Designing a minibinder for a Mycobacteroides helix-turn-helix regulator

The starting design is an 83-residue helical minibinder that rests three of its helices against a helix-turn-helix transcriptional regulator from Mycobacteroides. Every structure and binding effect here is computed, not measured.

Target, possibly one domain of the protein: MTYSEQSVELSEQSTTYLRPVQVEEQYPVKANHLAQLRHQGRGPRYIKRGRLIAYRASDIEQWLNDGLVEPRPPVVPSTSSRRRKASA

Starting design: PSIEELARNIESPEAMREINRRLKNLSGREFQDALTAVARAAIERYPSPEEARAHLLRRAPEDEGMINVIVRVYRRVAAALQQ

This is the structural model for those sequences.
């Protein structure tokens, strides 16, 4: 129960998780932009433990790629069927 | 030079680093278009994403993060072109 695999556990942290400044150093995104996205509930997945914010490198890479998934055609709010039946 | 011009020399570490700097200063649609253009240039130069990754890492190992992003976008854009 008290053991630990301590001699092993730290090997998982080798570059898998990046603080926002480290993300900016390695990827084409600014740490300030990541913070704005977190405030908006958008952007790559992240882990929050108290005030610590960390990103997995693969989630950053996927997020940057996902912005290209489907440049949708114009998203028109034509589904406002509750709206006037534009008969005129 | 435009990002498209830089991307034609994507195997140059200097071009790769300048592309990264330019992308950090773009947002929204401009960012997406630029990153797509970079991936298309890689598709034109390398016959597979694996070869692109191997070649680019050999020339600029310190840019691995950026290279990984380009390779992911390569895979997706190339797959979309086959449909």
């Amino acid at each position: 129960m008290t053991y630990s695999e301590q001699s092993v556990e730290l090997s998982e942290q080798s570059t898998t998780y990046l603080r926002p400044v480290q993300v900016e150093e390695q990827y084409p995104v600014k740490a300030n932009h990541l913070a704005q996205l977190r405030h908006q509930g958008r952007g790559p997945r992240y882990i929050k433990r108290g005030r610590l914010i960390a990103y997995r490198a693969s989630d950053i890479e996927q997020w940057l790629n996902d912005g290209l998934v489907e440049p949708r055609p114009p998203v028109v709010p034509s589904t406002s069927s509750r709206r006037r039946k534009a008969s005129a | 030079p435009s990002i498209e011009e830089l991307a034609r020399n994507i195997e140059s570490p200097e071009a790769m680093r300048e592309i990264n700097r330019r992308l950090k200063n773009l947002s929204g649609r401009e960012f997406q278009d630029a990153l797509t253009a970079v991936a298309r240039a890689a598709i034109e130069r390398y016959p597979s994403p694996e070869e692109a990754r191997a070649h680019l890492l050999r020339r600029a190992p310190e840019d691995e993060g950026m290279i990984n992003v380009i390779v992911r976008v390569y895979r997706r854009v190339a797959a979309a072109l086959q449909q």

Binder helix 2 lies along the target's Glu24 to Lys30, around the loop residue Pro28. Helix 3 reaches the target's Pro28, Leu64, Gly67 and Leu68, while helix 5 runs beside the target helix bearing Glu61 and Asn65. Each candidate edits the binder and is compared with the best design so far.

1. What is our best estimate: does L23Y strengthen, weaken or preserve binding? It weakens it greatly, by this estimate. The binder's Leu23 packs against the target's Pro28, and with tyrosine no reliable pose emerges. The larger ring may not fit there.

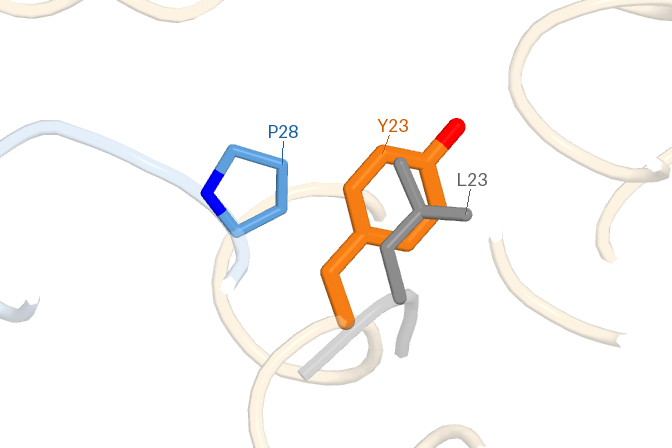
L23Y beside the target's Pro28, with the old side chain gray, the new one orange and target residues blue. In every panel, a dashed line is a polar contact in that particular model; the discussion ignores those that don't recur across predictions.

2. Would R72Y hurt how the binder sticks? Yes, it is predicted to hurt badly. The binder's Arg72 forms a salt bridge with the target's Glu61 and lies against Gln62 and Asn65. Tyrosine lacks the positive charge, which may be why the complex cannot be placed with confidence.

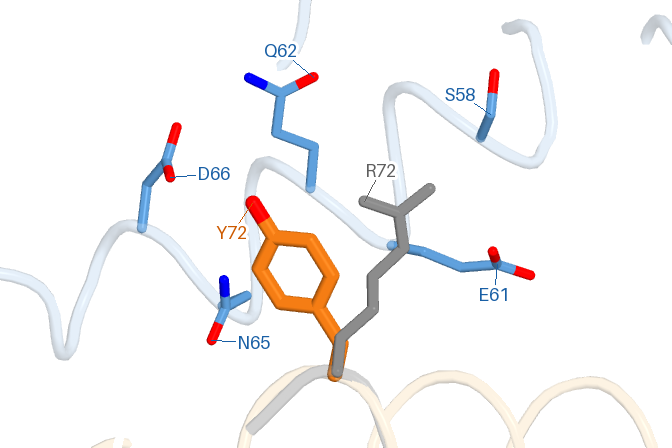
R72Y near the target's Glu61, Gln62 and Asn65.

3. In which direction does N68K push binding? Sharply downward, in the prediction. The binder's Asn68 hydrogen-bonds to the target's Glu61. Lysine might seem a natural partner for that acid, yet the pose becomes uncertain. Perhaps it is too long, or too near the binder's positive Arg72.

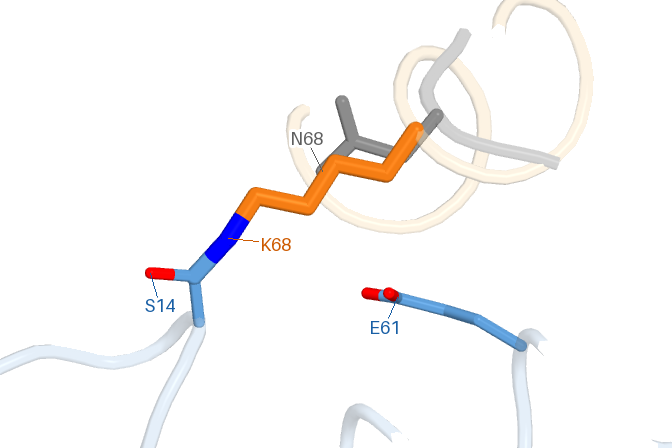
N68K with the target's Ser14 and Glu61.

4. What happens to affinity with L23W/Q32V/V73F? Predicted affinity falls steeply. The original residues touch the target's Pro28, Gly67, Leu68 and Asn65, and the variant has no dependable pose. Two bulky rings arrive as a hydrogen-bonding amide leaves, so we cannot blame any one edit.

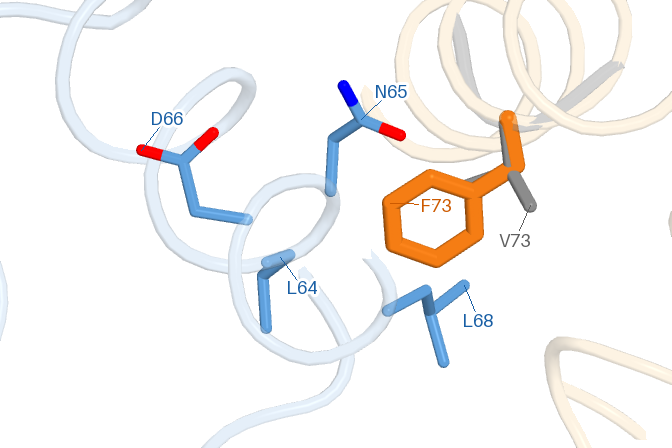
V73F among the target's Leu64, Asn65, Asp66 and Leu68.

5. True or false: Q32I makes a weaker binder. True, it is predicted to be weaker. Like glutamine, isoleucine touches the target's Gly67 and Leu68, but it cannot hydrogen-bond to the Gly67 backbone. The pose shifts, and the binder's Arg76 leaves the target's Val69. That bond seems to help position the binder.

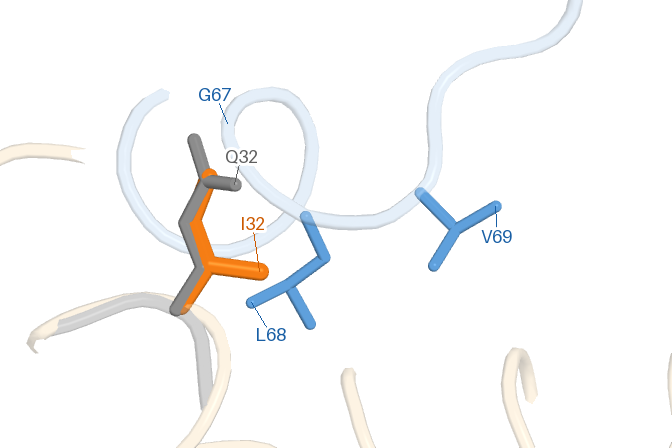
Q32I beside the target's Gly67, Leu68 and Val69.

6. Does Q32N strengthen, weaken or preserve binding? It strengthens it, by this estimate. Asparagine keeps the hydrogen bond and packing at the target's Gly67, though here it loses touch with Leu68. A shorter amide may make the same bond with less flexibility to give up. We carry Q32N forward.

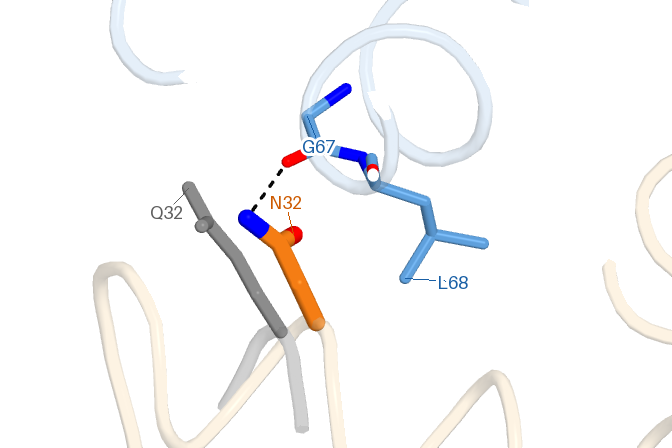
Q32N beside the target's Gly67 and Leu68.

7. Would K24Q hurt binding? Yes, severely, the prediction says. The binder's Lys24 hydrogen-bonds to the backbone of the target's Glu24 and packs along Glu24, Pro28, Val29 and Lys30. Glutamine keeps that bond and adds one to the Tyr27 backbone, but stops packing against Glu24 and Val29. Lysine's reach and charge apparently matter more than an extra hydrogen bond.

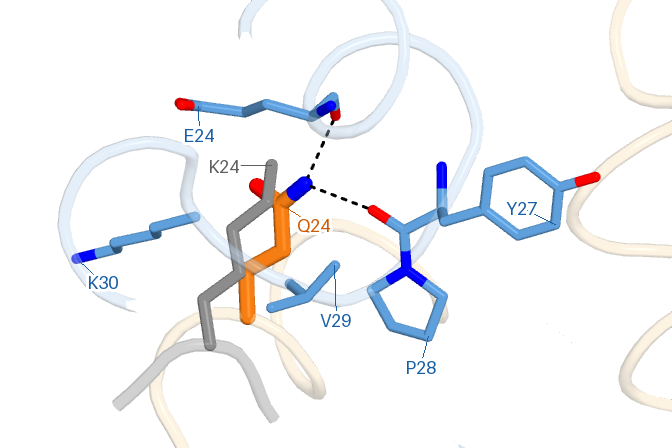
K24Q with the target's Glu24 and Tyr27 through Lys30.

8. Which way does N20H/V38I/V73A push binding? Upward, as computed. Where the binder's Asn20 only touches the target's Pro28, histidine also lies against Gln26 and Tyr27 and hydrogen-bonds to the backbones of Glu24 and Tyr27. Binder position 38 has no lasting target contact either way. Ala73 replaces valine's packing on the target's Asn65 with a backbone hydrogen bond, and the binder's Val69 gains one too, while Arg76 loses its bond to that residue. The binder's Lys24 trades its backbone bond for a salt bridge with the target's Glu24. The credit cannot be divided, and all three edits join the best design so far.

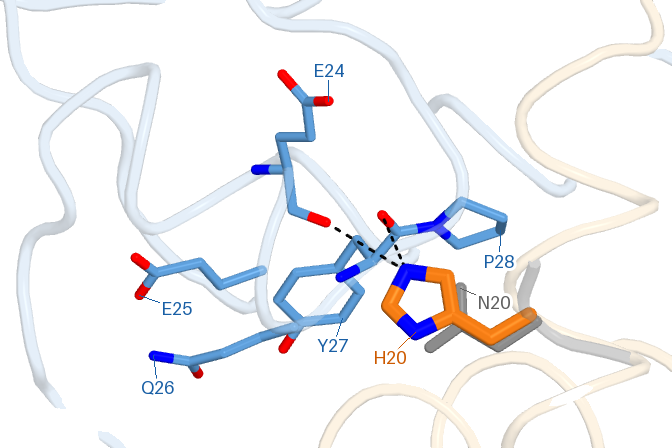
N20H along the target's Glu24 through Pro28.

9. What happens to affinity with L35F/R72K/A73I? It is predicted to drop a long way. The binder's Phe35 adds the target's Pro28 to its Leu68 contact, but Lys72, though positive, lacks arginine's salt bridge with Glu61. The pose shifts, and binder residues 69 and 73 both lose their backbone bonds to the target's Asn65. Extra bulk may displace helix 5.

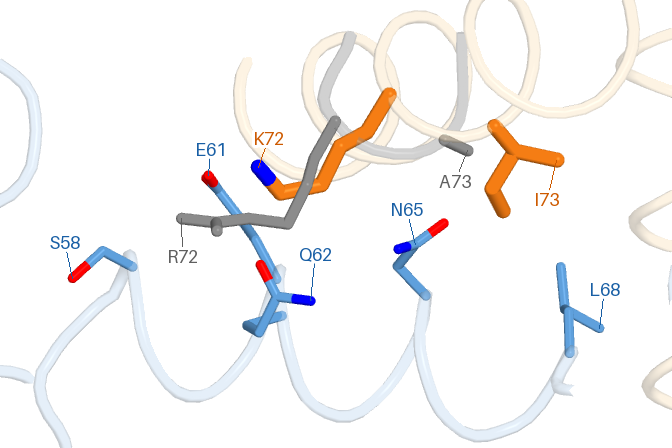
R72K and A73I near the target's Glu61, Gln62, Asn65 and Leu68.

10. True or false: H20F weakens the binder. True, it is predicted to be much weaker, and no trustworthy pose is found. Phenylalanine offers a ring but lacks the nitrogens that let histidine bond to the target's Glu24 and Tyr27 backbones. This site probably needs more than a flat surface.

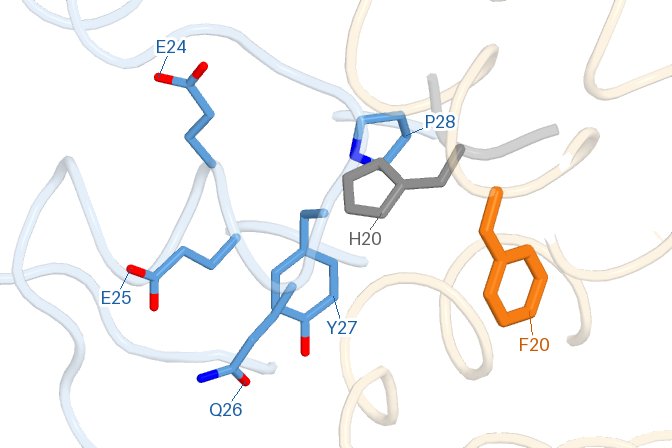
H20F along the target's Glu24 through Pro28.

11. Does N32F/R40W/R76Y strengthen, weaken or preserve binding? It weakens it considerably, by this estimate. In a shifted pose, all three rings find contacts, with the binder's Trp40 newly reaching the target's Pro74. But the hydrogen bonds from binder positions 32 and 76 to the target's Gly67 and Leu68 backbones vanish. The added packing seems a poor exchange.

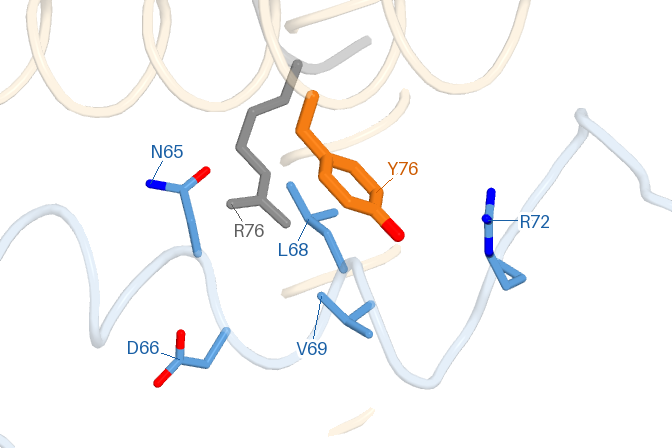
R76Y near the target's Asn65, Leu68 and Val69.

12. Would F31R/L35M/T36L hurt binding? Yes, it is expected to. The binder's Met35 still touches the target's Leu68, and Leu36 spreads over Leu68 to Pro71, where threonine only grazes Leu68. However, Arg31 swaps phenylalanine's packing on the target's Pro28 and Leu64 for a hydrogen bond to the Pro28 backbone. Losing that nonpolar contact may be the cost, though it is not tested alone.

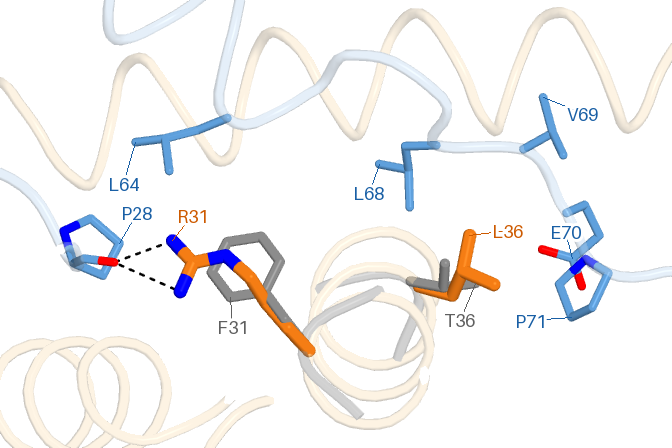
T36L and F31R with the target's Pro28, Leu64 and Leu68 through Pro71.

13. Where does R17Q/L35A/V69K push binding? Far downward in the prediction, with no convincing pose. The binder's Arg17 has no steady target contact, but Leu35 covers the target's Leu68, and Val69 nestles against Tyr27, Glu61 and Leu64. Shrinking one nonpolar side chain and charging the other plausibly spoils the fit.

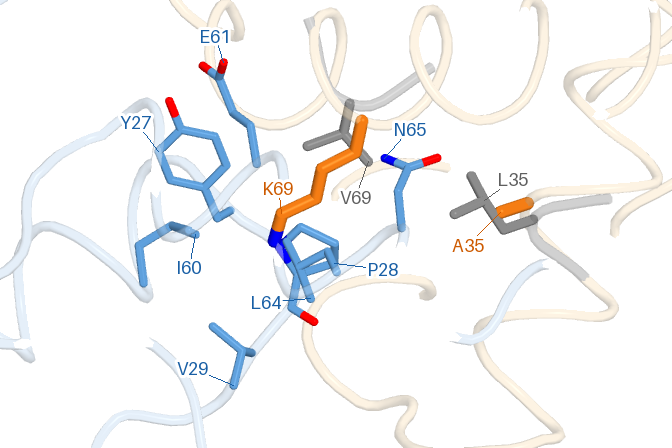
V69K and L35A with the target's Tyr27, Pro28, Glu61 and Leu64.

14. What happens to affinity with L23I? Computed affinity falls sharply. Isoleucine matches leucine in size, yet leucine's contact with the target's Pro28 gives way to an uncertain pose. Since tyrosine also fares badly, this position seems to need leucine's particular shape.

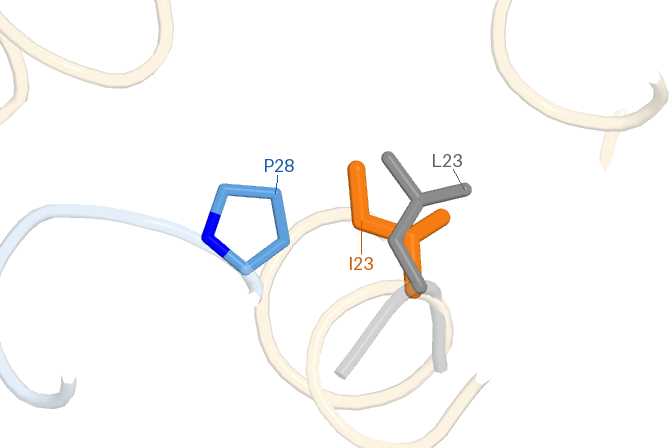
L23I beside the target's Pro28.

15. True or false: H20L/N25E/N32V weakens the binder. True, and by a wide predicted margin. The binder loses its hydrogen bonds from these positions to the target's Glu24, Tyr27, Lys30 and Gly67, and Glu25 makes no steady pairing with Lys30 despite their opposite charges. The pose shifts, and the binder's Leu23 and Lys24 lose contacts too, suggesting that these polar groups together hold it in register.

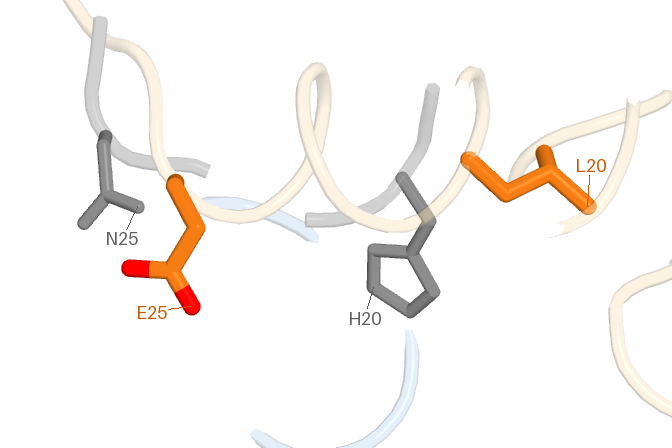
H20L and N25E, with no target residue close enough to draw.

16. Does R58F strengthen, weaken or preserve binding? It weakens it greatly, by this estimate. Neither side chain, on binder helix 4, keeps contact with the target. The binder's His20 does lose its bond to the target's Glu24 backbone, but the contacts do not explain so large an effect.

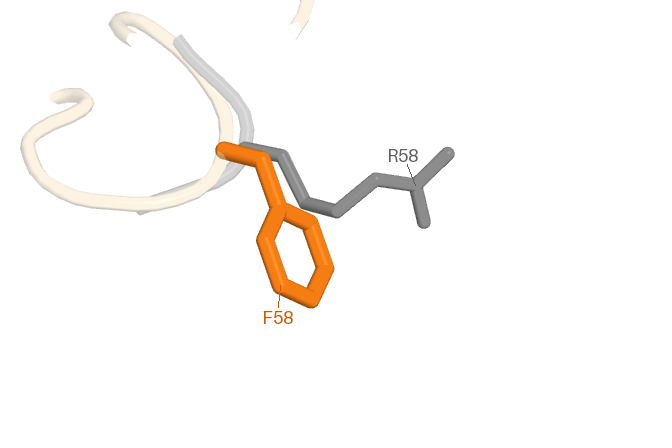
R58F, with no target residue close enough to draw.

17. Would A73S hurt binding? Yes, it is predicted to hurt. Serine keeps the backbone bond to the target's Asn65, but the binder's Asn32, Leu35 and Arg76 lose packing on the target's Gly67, Leu68 and Asn65, respectively. The added hydroxyl may unsettle a close fit.

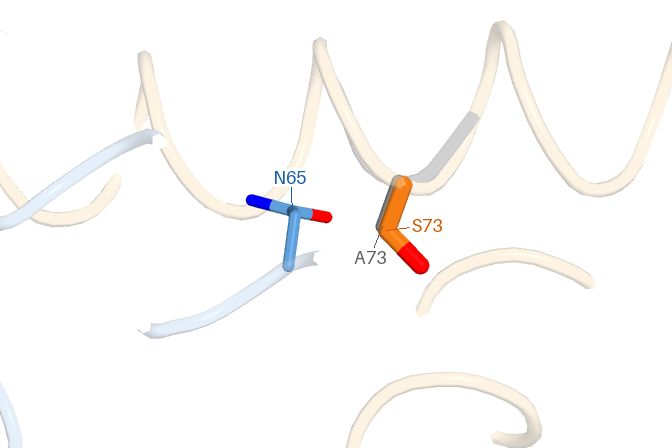
A73S beside the target's Asn65.

The best design overall is candidate 8, carrying N20H/Q32N/V38I/V73A. It has a confidently modelled interface and is predicted to bind far better than the start.

Final design: PSIEELARNIESPEAMREIHRRLKNLSGREFNDALTAIARAAIERYPSPEEARAHLLRRAPEDEGMINVIVRAYRRVAAALQQ

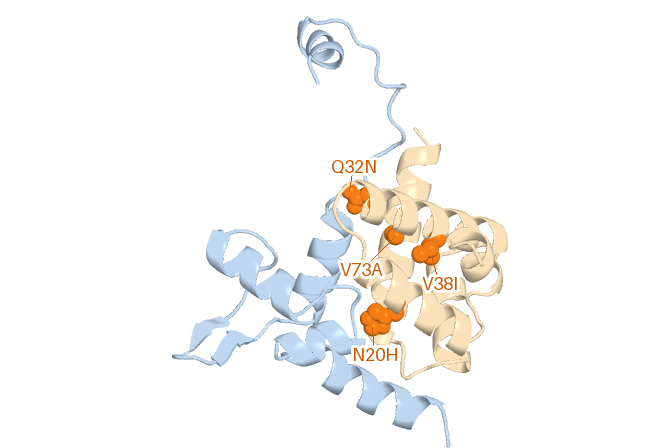
The final complex, with the target pale blue, the binder pale orange and the side chains that differ from the start as orange spheres.

So what does this target want? Around its Pro28 loop, the predictions favor a binder with hydrogen-bonding histidine at 20, leucine at 23 and long, positive lysine at 24. Along its Glu61 to Leu68 stretch, they favor short amides at binder positions 32 and 68, arginine at 72 and small, nonpolar alanine at 73. The binder's Phe31, Leu35 and Val69 supply nonpolar packing, and Asn25 and Arg76 add hydrogen bonds, though these are changed only in combination.

The predictions argue against trading hydrogen bonds for nonpolar bulk, and against assuming that a similar side chain, an opposite charge or a position away from the interface makes an edit safe.